The chemical problem at this site on lipoate--protein ligase from Methanosarcinales was how to cover nonpolar side chains and an exposed strand edge while accommodating the charges around them. Burying an acid or a base without a partner costs hydration, and this surface offered several of each.

The target sequence: MSRRIGLYKSRGGLIRCEVTLDRDRIRDIILSGDFFLYPEDALIHVTDALYGLSIRSREALVRAIENVYAEYGIISPGCEPADFVSAIRDAIKEENEGVTGEWMSGV

The starting minibinder, 81 residues long: GGPVVRLSLGLATGKDKNGEEVLRVFIWLREEDGRSRQVLKDRFKSAEEALEEVENNEELSEEQKERVKKVIREHAEYRRQ

Folding the sequences together gives this model.
Amino acid sequence: MSRRIGLYKSRGGLIRCEVTLDRDRIRDIILSGDFFLYPEDALIHVTDALYGLSIRSREALVRAIENVYAEYGIISPGCEPADFVSAIRDAIKEENEGVTGEWMSGV
Amino acid sequence: GGPVVRLSLGLATGKDKNGEEVLRVFIWLREEDGRSRQVLKDRFKSAEEALEEVENNEELSEEQKERVKKVIREHAEYRRQ
């Protein structure tokens, strides 16, 4: 399974995503960048919650991260759950010609 | 703990109160029984310092060390671009 890289510039900083898929499900994901989360280790809870989820629904991915934010009281100035999902979406798009910024389906 | 089935890695780069770069590294190992164990949570002034800490970590296998170090190097390379 090849590693895919996605980037998204949030107000709070650059979000970089590395994702490996098993079909349409996240097998592995690493988030990095210039953003900040409190508590300091909250990022691992975000990535842990994404493991095994389908990439077919943007809303489901956002909701999973929102649930983690609520559960752990996460504060991330300038970064929202949707911003991390935007980085994930960028990682899984096909090599584009400038027209595709959406999730790949059916591949 | 039981056998490890997943490595979870988080990286975050920012600045401290003095404007100096800080790389934060978080590594957890997920075990077969569903428990997670933290094997690194630390702050580094450079990718080089983080790489050295990962290399010397006794709780990571050699394969896990290589994977983590690769991600750290790629993160640092991307930031320079």
């Amino acid at each position: 399974m090849s590693r895919r890289i996605g980037l998204y510039k949030s107000r709070g900083g650059l979000i970089r995503c590395e994702v490996t898929l098993d079909r349409d499900r996240i097998r592995d994901i690493i988030l990095s960048g210039d953003f900040f989360l409190y508590p300091e280790d909250a990022l691992i809870h975000v990535t842990d919650a994404l493991y095994g989820l389908s990439i077919r629904s943007r809303e489901a991915l956002v909701r999973a991260i929102e649930n983690v934010y609520a559960e752990y009281g996460i504060i991330s100035p300038g970064c929202e759950p949707a911003d991390f999902v935007s980085a994930i979406r960028d990682a899984i798009k096909e090599e584009n010609e400038g027209v595709t910024g959406e999730w790949m389906s059916g591949v | 703990g039981g056998p490890v089935v997943r490595l979870s890695l988080g990286l975050a780069t920012g600045k401290d109160k003095n404007g100096e770069e800080v790389l934060r590294v978080f590594i957890w190992l997920r075990e077969e029984d569903g428990r997670s164990r933290q094997v690194l949570k630390d702050r580094f002034k450079s990718a080089e310092e983080a790489l050295e800490e990962v290399e010397n970590n006794e709780e990571l296998s050699e394969e896990q060390k290589e994977r983590v170090k690769k991600v750290i190097r790629e993160h640092a390379e991307y930031r320079r671009q």

Every structure here was modelled, so each effect on binding should be read as a prediction rather than a measurement.

At the start, the binder's first strand formed backbone hydrogen bonds with the target's Leu31 and Gly33. Its sheet lay against the target helix bearing Glu40, Asp41, Ile44 and Asp48, while its second helix crossed the target's sheet. Each mutant was compared with the parent, meaning the best design up to that point.

The first mutant combined L9I, K70R and R79I, and the target was predicted to find it an essentially unchanged partner. In the first strand, Ile9 touched the target's Ile30 as leucine had. In the second helix, Arg70 gained a salt bridge to the target's Glu18 but sat near its like-charged Arg3 and Arg16, while Ile79 traded a salt bridge with Asp34 for simple contact. Gains and losses may have cancelled, and the starting design remained the parent.

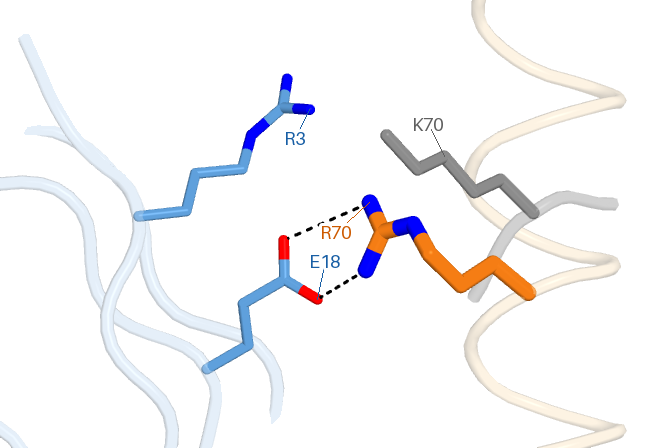
K70R beside the target's Arg3 and Glu18, with the old side chain in gray, the new one in orange and target residues in blue. In every panel, a dashed line is a polar contact in that particular model; the text counts only contacts that most of the models share.

With R24Y and F26L, in the second strand, predicted binding came out weaker than for the parent. Arg24 had rested on the target's Glu40, and Phe26 on Glu40 and Asp41. Removing a positive charge and a broad ring could have loosened the fit to this acidic helix, but the mutant could not be placed reliably, so that explanation remained tentative. Neither substitution was kept.

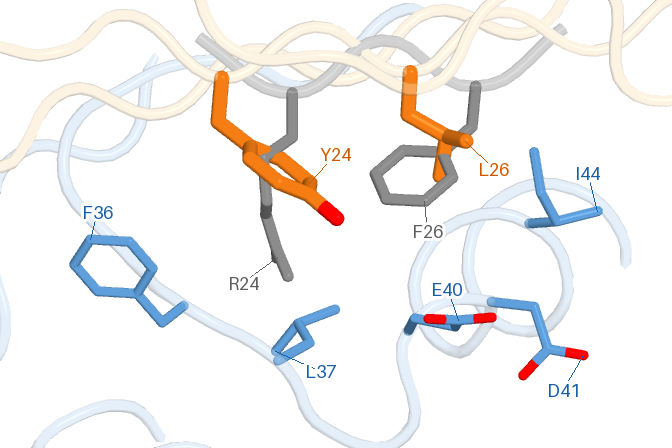
R24Y and F26L near the target's Glu40, Asp41 and Ile44.

Once T13Y was made, the binder was expected to grip about as tightly as the parent. This first-strand residue hydrogen-bonded to the target's Gly33 through its backbone, which tyrosine did equally well. The ring added no new contact, and threonine stayed.

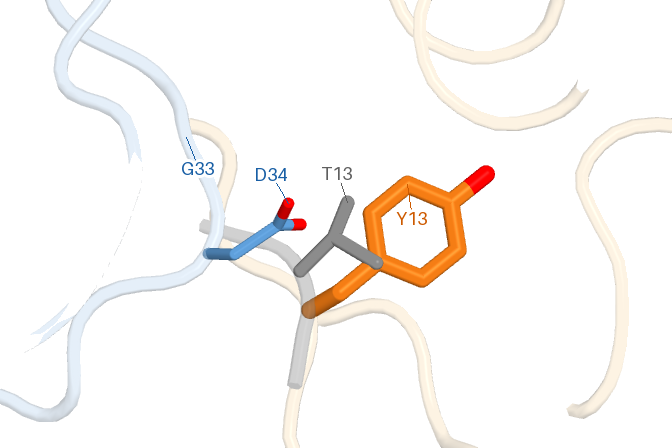
T13Y beside the target's Gly33 and Asp34.

R79I alone gave a partner that the target was predicted to hold much as before. The salt bridge to the target's Asp34 gave way to a glancing contact, and the binder's Leu11 gained a backbone hydrogen bond to Gly33. Exposed ion pairs often contribute little because water competes for both charges, which may explain the indifference. The parent was unchanged.

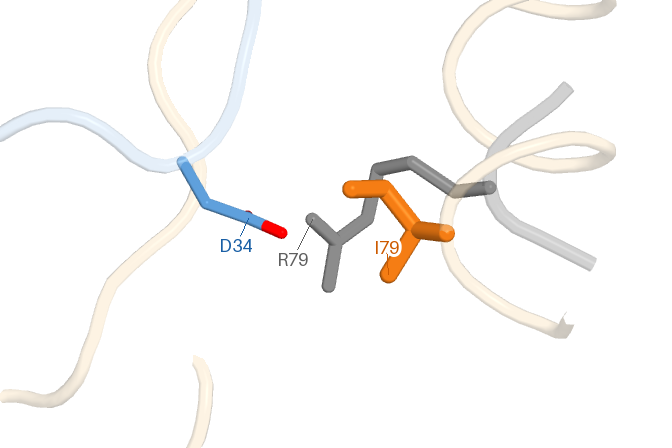
R79I beside the target's Asp34.

With R6K and T13N, both in the first strand, computed binding was weaker. Arg6 had paired with the target's Asp48 and lain against Tyr51, while Thr13 had bonded to Gly33. Lysine lacks arginine's flat guanidinium group, and asparagine favors strands less than threonine does. Either could have mattered, but the mutant's position on the target was too uncertain to tell, and it was dropped.

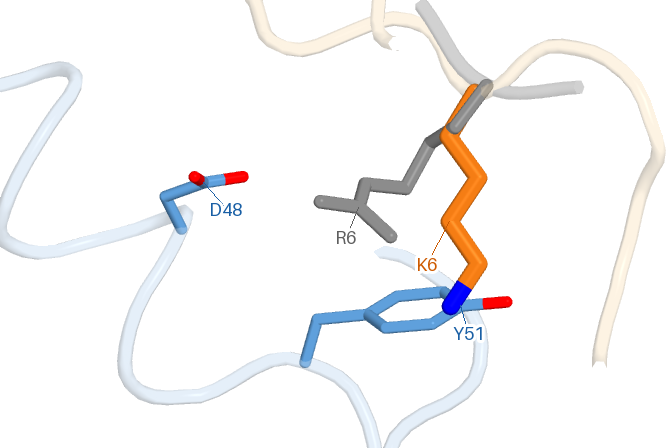
R6K near the target's Asp48 and Tyr51, with the mutant laid onto the parent's pose.

Once L9I, A12L and K70R were made, the binder was predicted to grip far more tightly. In the first strand, Ala12 had only grazed the target's Gly33 and Phe35, whereas leucine reached Phe35 and Leu43. Ile9 stayed on the target's Ile30, and Arg70 paired with Glu18 while lying against Arg3. The binder's Leu11 also bonded to Gly33, and its Trp28 met the target's His45.

L9I and K70R had already appeared in a neutral mutant, which pointed to Leu12 filling a hydrophobic recess as the likeliest cause, although A12L was never tried alone. This mutant became the parent, carrying all three substitutions forward.

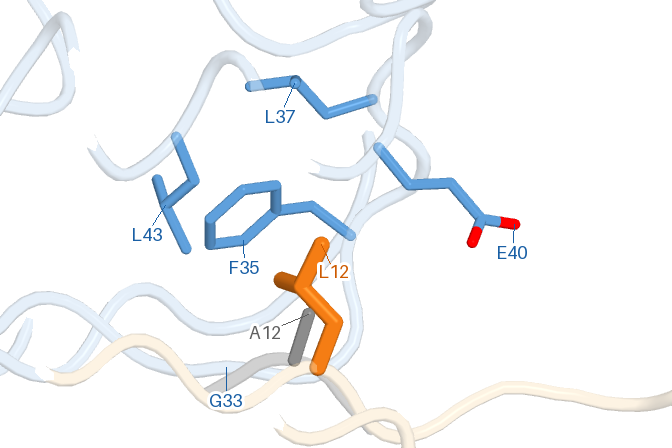
A12L among the target's Gly33, Phe35, Leu37, Glu40 and Leu43.

With R24Y engineered into that parent, the target was predicted to find the binder a looser partner. Arg24 now both touched the target's Glu40 and formed a salt bridge with it. Tyrosine preserved the contact without the charge, suggesting that the ion pair was the useful part. Arginine was retained.

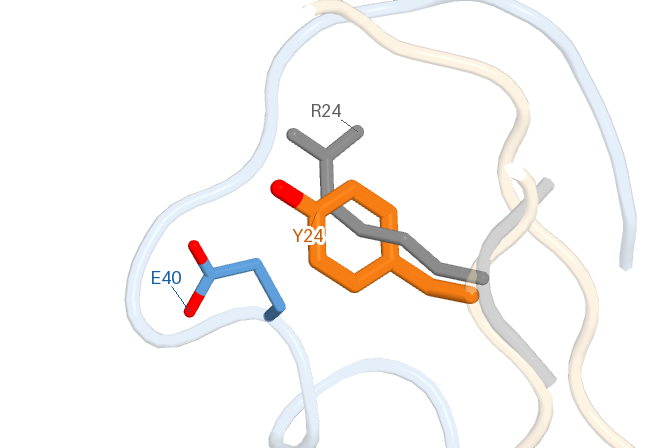
R24Y beside the target's Glu40.

With W28F and V71R, modelled binding came out far weaker. In the second strand, Phe28 kept tryptophan's contact with the target's Ile44 but lost His45. In the second helix, Val71 had sat on the target's Ile30; arginine still touched it and paired with Glu18, but also approached Arg3, with which the binder's Arg70 lost its packing. Crowding positive charge beside a hydrophobic contact was a plausible cost, though the two substitutions could not be separated. Both were discarded.

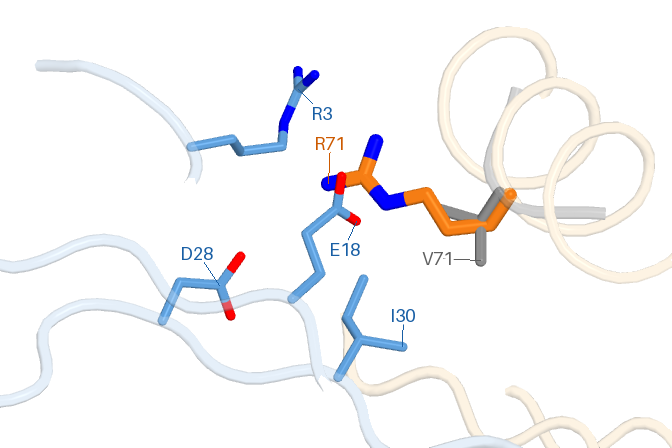
V71R among the target's Arg3, Glu18, Asp28 and Ile30.

Once Y78D was made, the binder was expected to hold on more loosely. Tyr78, in the second helix, had covered the target's Leu7 and Leu14. Aspartate kept Leu7 and formed a salt bridge with Arg16, but left Leu14. In this parent, the new ion pair apparently did not repay the lost nonpolar cover, so tyrosine stayed.

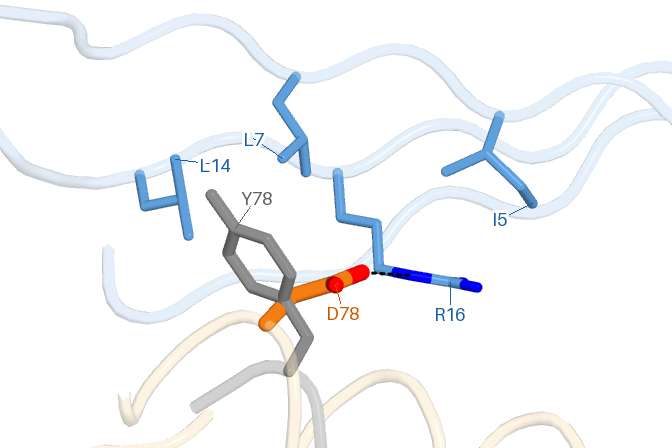
Y78D near the target's Leu7, Leu14 and Arg16.

G10A made the binder a looser predicted partner. Gly10, in the first strand, had lain just within reach of the target's Leu31, Leu43 and Ile44. The added methyl group met Leu43, while the binder's Trp28 lost its contact with the target's His45. Even so small a group may have pushed closely fitted surfaces apart, and glycine was kept.

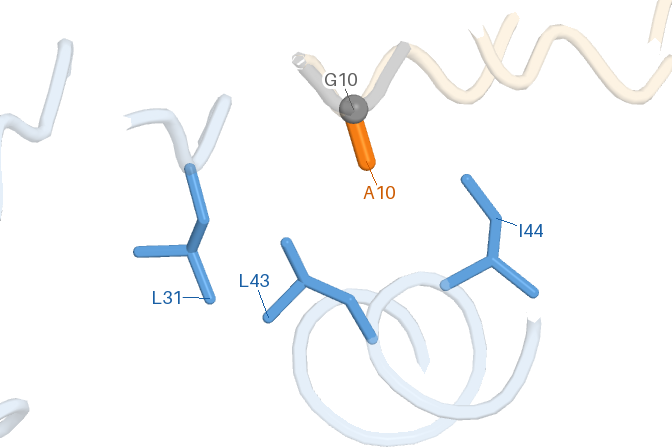
G10A beside the target's Leu31, Leu43 and Ile44.

With R6W, T13N and R67N, predicted binding fell far below the parent's. Trp6 still lay against the target's Tyr51 but could not pair with Asp48, and Asn67, in the second helix, gave up the salt bridge to Asp28. Asn13 kept the backbone bond to Gly33. Elsewhere, the binder's His75 gained a hydrogen bond to the target's Ser32, and Trp28 lost His45. Leaving the two acids without these arginines was a reasonable explanation, though no single substitution could be blamed. The mutant was set aside.

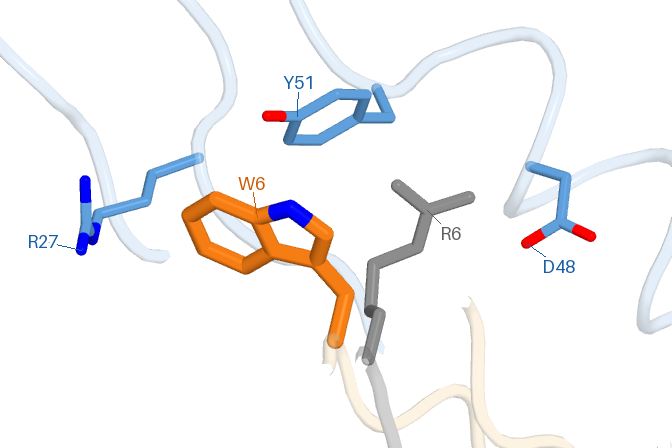
R6W near the target's Arg27, Asp48 and Tyr51.

Once S8R, I9L and E74D were made, the modelled grip was far looser. Ser8, in the first strand, had touched the target's Ile44 and hydrogen-bonded to Asp48. Arg8 left Ile44 for Tyr51 and paired with Asp48, while the binder's Arg6 lost its own bridge to that acid. Leu9 stayed on Ile30. In the second helix, the shorter Asp74 lost glutamate's salt bridges to the target's Arg3 and Arg16 yet remained near the like-charged Glu18. The mutant thus seemed to swap one ion pair and forfeit others, and it was not kept.

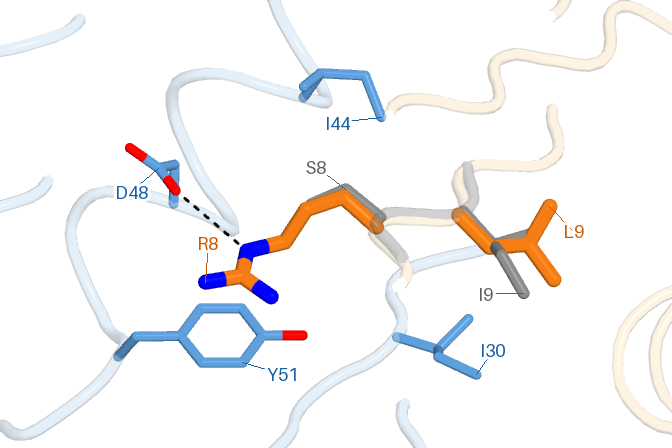
S8R and I9L near the target's Ile30, Ile44, Asp48 and Tyr51.

With R30M and E74M engineered in, the target was expected to find the binder a much looser partner. Met30, in the second strand, touched the target's Asp48 without arginine's salt bridge. Met74 only brushed Ile5 and Arg16, abandoning the bridges to Arg3 and Arg16. The binder's Trp28 and Lys41 also lost packing contacts. Methionine offered length without charge, which probably suited these polar patches poorly, and the parent stood.

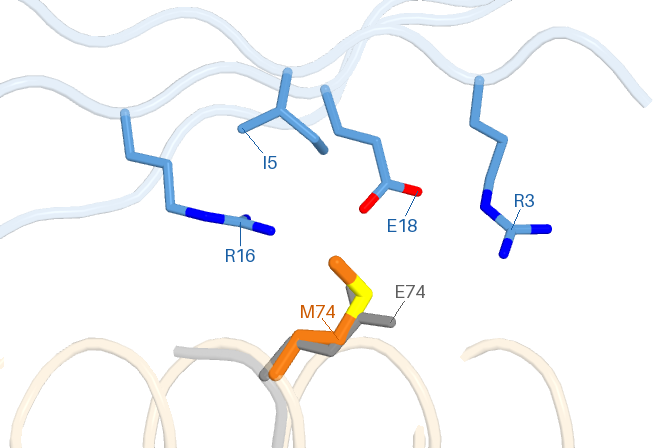
E74M among the target's Arg3, Ile5, Arg16 and Glu18.

With L12K, E74D and Y78R, computed binding came out far weaker. No dependable placement emerged, so only the parent's contacts offered clues. Lysine put a charge where Leu12 had met the target's Phe35 and Leu43, aspartate shortened the acid that had reached Arg3 and Arg16, and arginine replaced the ring on Leu7 and Leu14. Any of these could have been costly, and none was adopted.

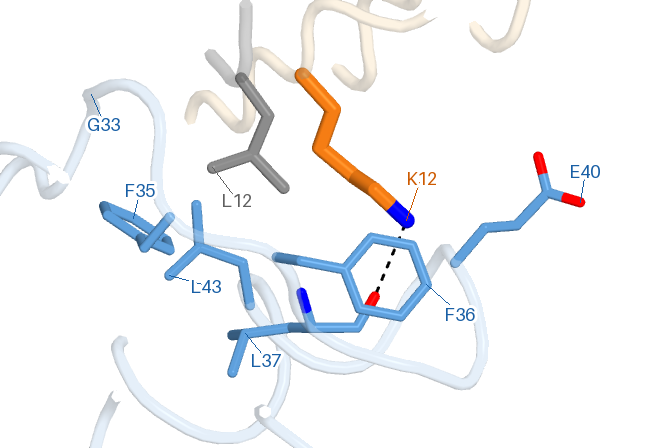
L12K among the target's Phe35, Leu37, Glu40 and Leu43.

Once R79I was made in the current parent, the binder was predicted to grip more tightly. Here Arg79 had no persistent partner, and isoleucine settled against the target's Gly33 and Asp34. In the starting design, the same substitution had cost a salt bridge and been neutral; now it apparently added packing with nothing to give up. This mutant became the parent.

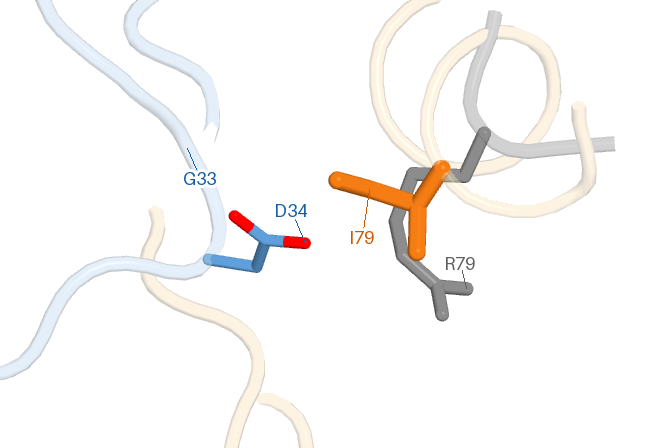
R79I beside the target's Gly33 and Asp34.

L7F, in the first strand, left the binder a looser partner in the prediction. Leucine and phenylalanine alike made only marginal contact with the target's Asp28, so the interface did not explain the result. Leucine was retained.

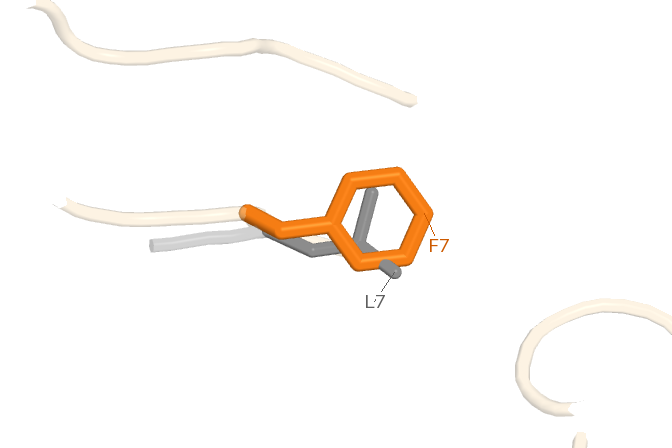
L7F, with no target residue close enough to be drawn.

With T13Y and H75V, predicted binding was weaker. Tyr13 kept the backbone bond to the target's Gly33 and touched Asp34. In the second helix, His75 had rested on Gly33, whereas valine contacted Arg16 and Ser32. The binder's Tyr78 lost its contact with Arg16, and Ile79 its contact with Asp34. T13Y had been neutral earlier, which cast some suspicion on valine, but in this parent the ring might also have displaced Ile79. Neither was carried forward.

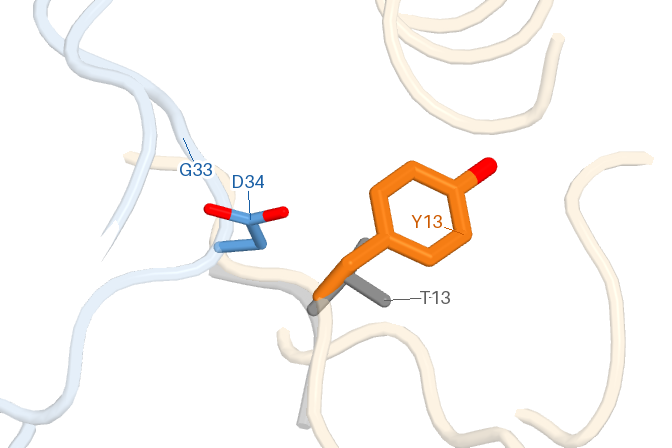
T13Y beside the target's Gly33 and Asp34.

Once W28R and Y78D were made, the binder was expected to grip more tightly than the parent. Arg28 kept the contact with the target's Ile44, lost His45 and brought positive charge toward an acidic helix. Asp78 kept this parent's contacts with the target's Leu7 and Arg16 and added a salt bridge to Arg16, while the binder's His75 gained packing and a hydrogen bond with Ser32.

Y78D alone had been unfavorable when it cost the Leu14 contact, but here Tyr78 was no longer covering that residue. The altered background, W28R or both could have accounted for the reversal. The pair was carried forward in a new parent.

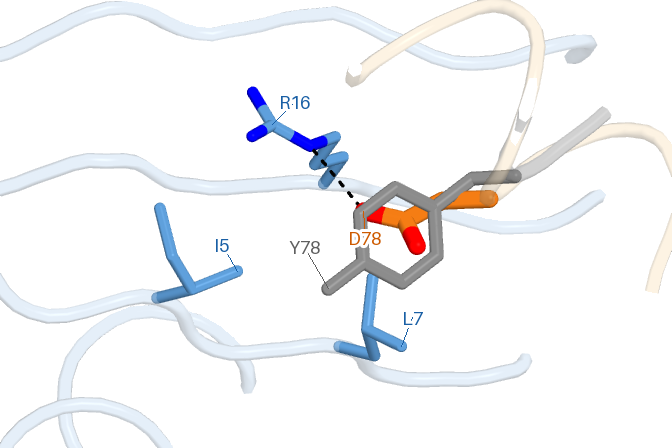
Y78D near the target's Ile5, Leu7 and Arg16.

With S8A, T13Y and F26L engineered in, the target was predicted to find the binder a far looser partner. Ala8 stayed on the target's Ile44 but had no hydroxyl for Asp48, and Tyr13 reproduced threonine's contacts. Leu26 kept Asp41 and Ile44 but lost Glu40, as did the binder's Arg24, salt bridge included. Leu11 also left the target's Ser32. New contacts, among them a bridge from Arg28 to the target's Asp41, evidently did not compensate. The cost could not be assigned to one substitution, and the parent was retained.

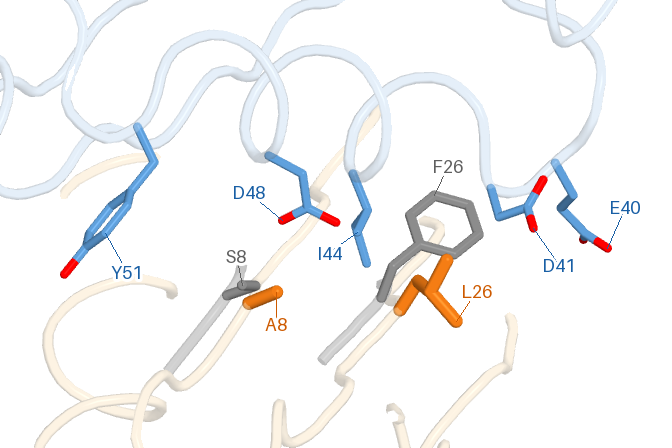
S8A and F26L near the target's Glu40, Asp41, Ile44 and Asp48.

The best design overall carried L9I, A12L, W28R, K70R, Y78D and R79I. It had a confidently modelled interface and was predicted to bind far better than the starting design.

Its sequence: GGPVVRLSIGLLTGKDKNGEEVLRVFIRLREEDGRSRQVLKDRFKSAEEALEEVENNEELSEEQKERVKRVIREHAEDIRQ

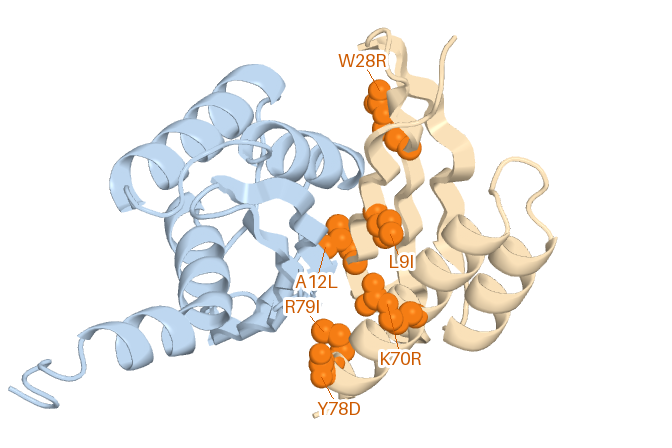
The whole final complex, with the target in pale blue, the binder in pale orange and the side chains that differ from the start as orange spheres.

Taken together, the predictions favored a binder strand paired with the target's backbone at Gly33 through positions 11 and 13. They favored leucine at binder position 12 against the target's Phe35 and Leu43, glycine at 10, and aliphatic side chains at 9 and 71 over Ile30. Isoleucine at 79 suited the target's Gly33 and Asp34 once arginine there had no partner.

Around that core, the preferred designs matched the target's charges: Arg24 for Glu40, Lys41 for Asp41, Arg30 and the Ser8 hydroxyl for Asp48, Arg67 for Asp28, and Glu74 for Arg3 and Arg16. They also kept the binder's Phe26 on the acidic helix, Arg6 on the target's Tyr51 and His75 beside Ser32, though much of this evidence came from combined substitutions. Asp78 was favored only alongside Arg28 and Ile79. The predictions argued against added bulk at binder positions 7 and 10 and against losing the charge at 24, and less directly against positive charge at 12 or 71, a shortened or neutral side chain at 74, and removal of the arginines facing the target's acids.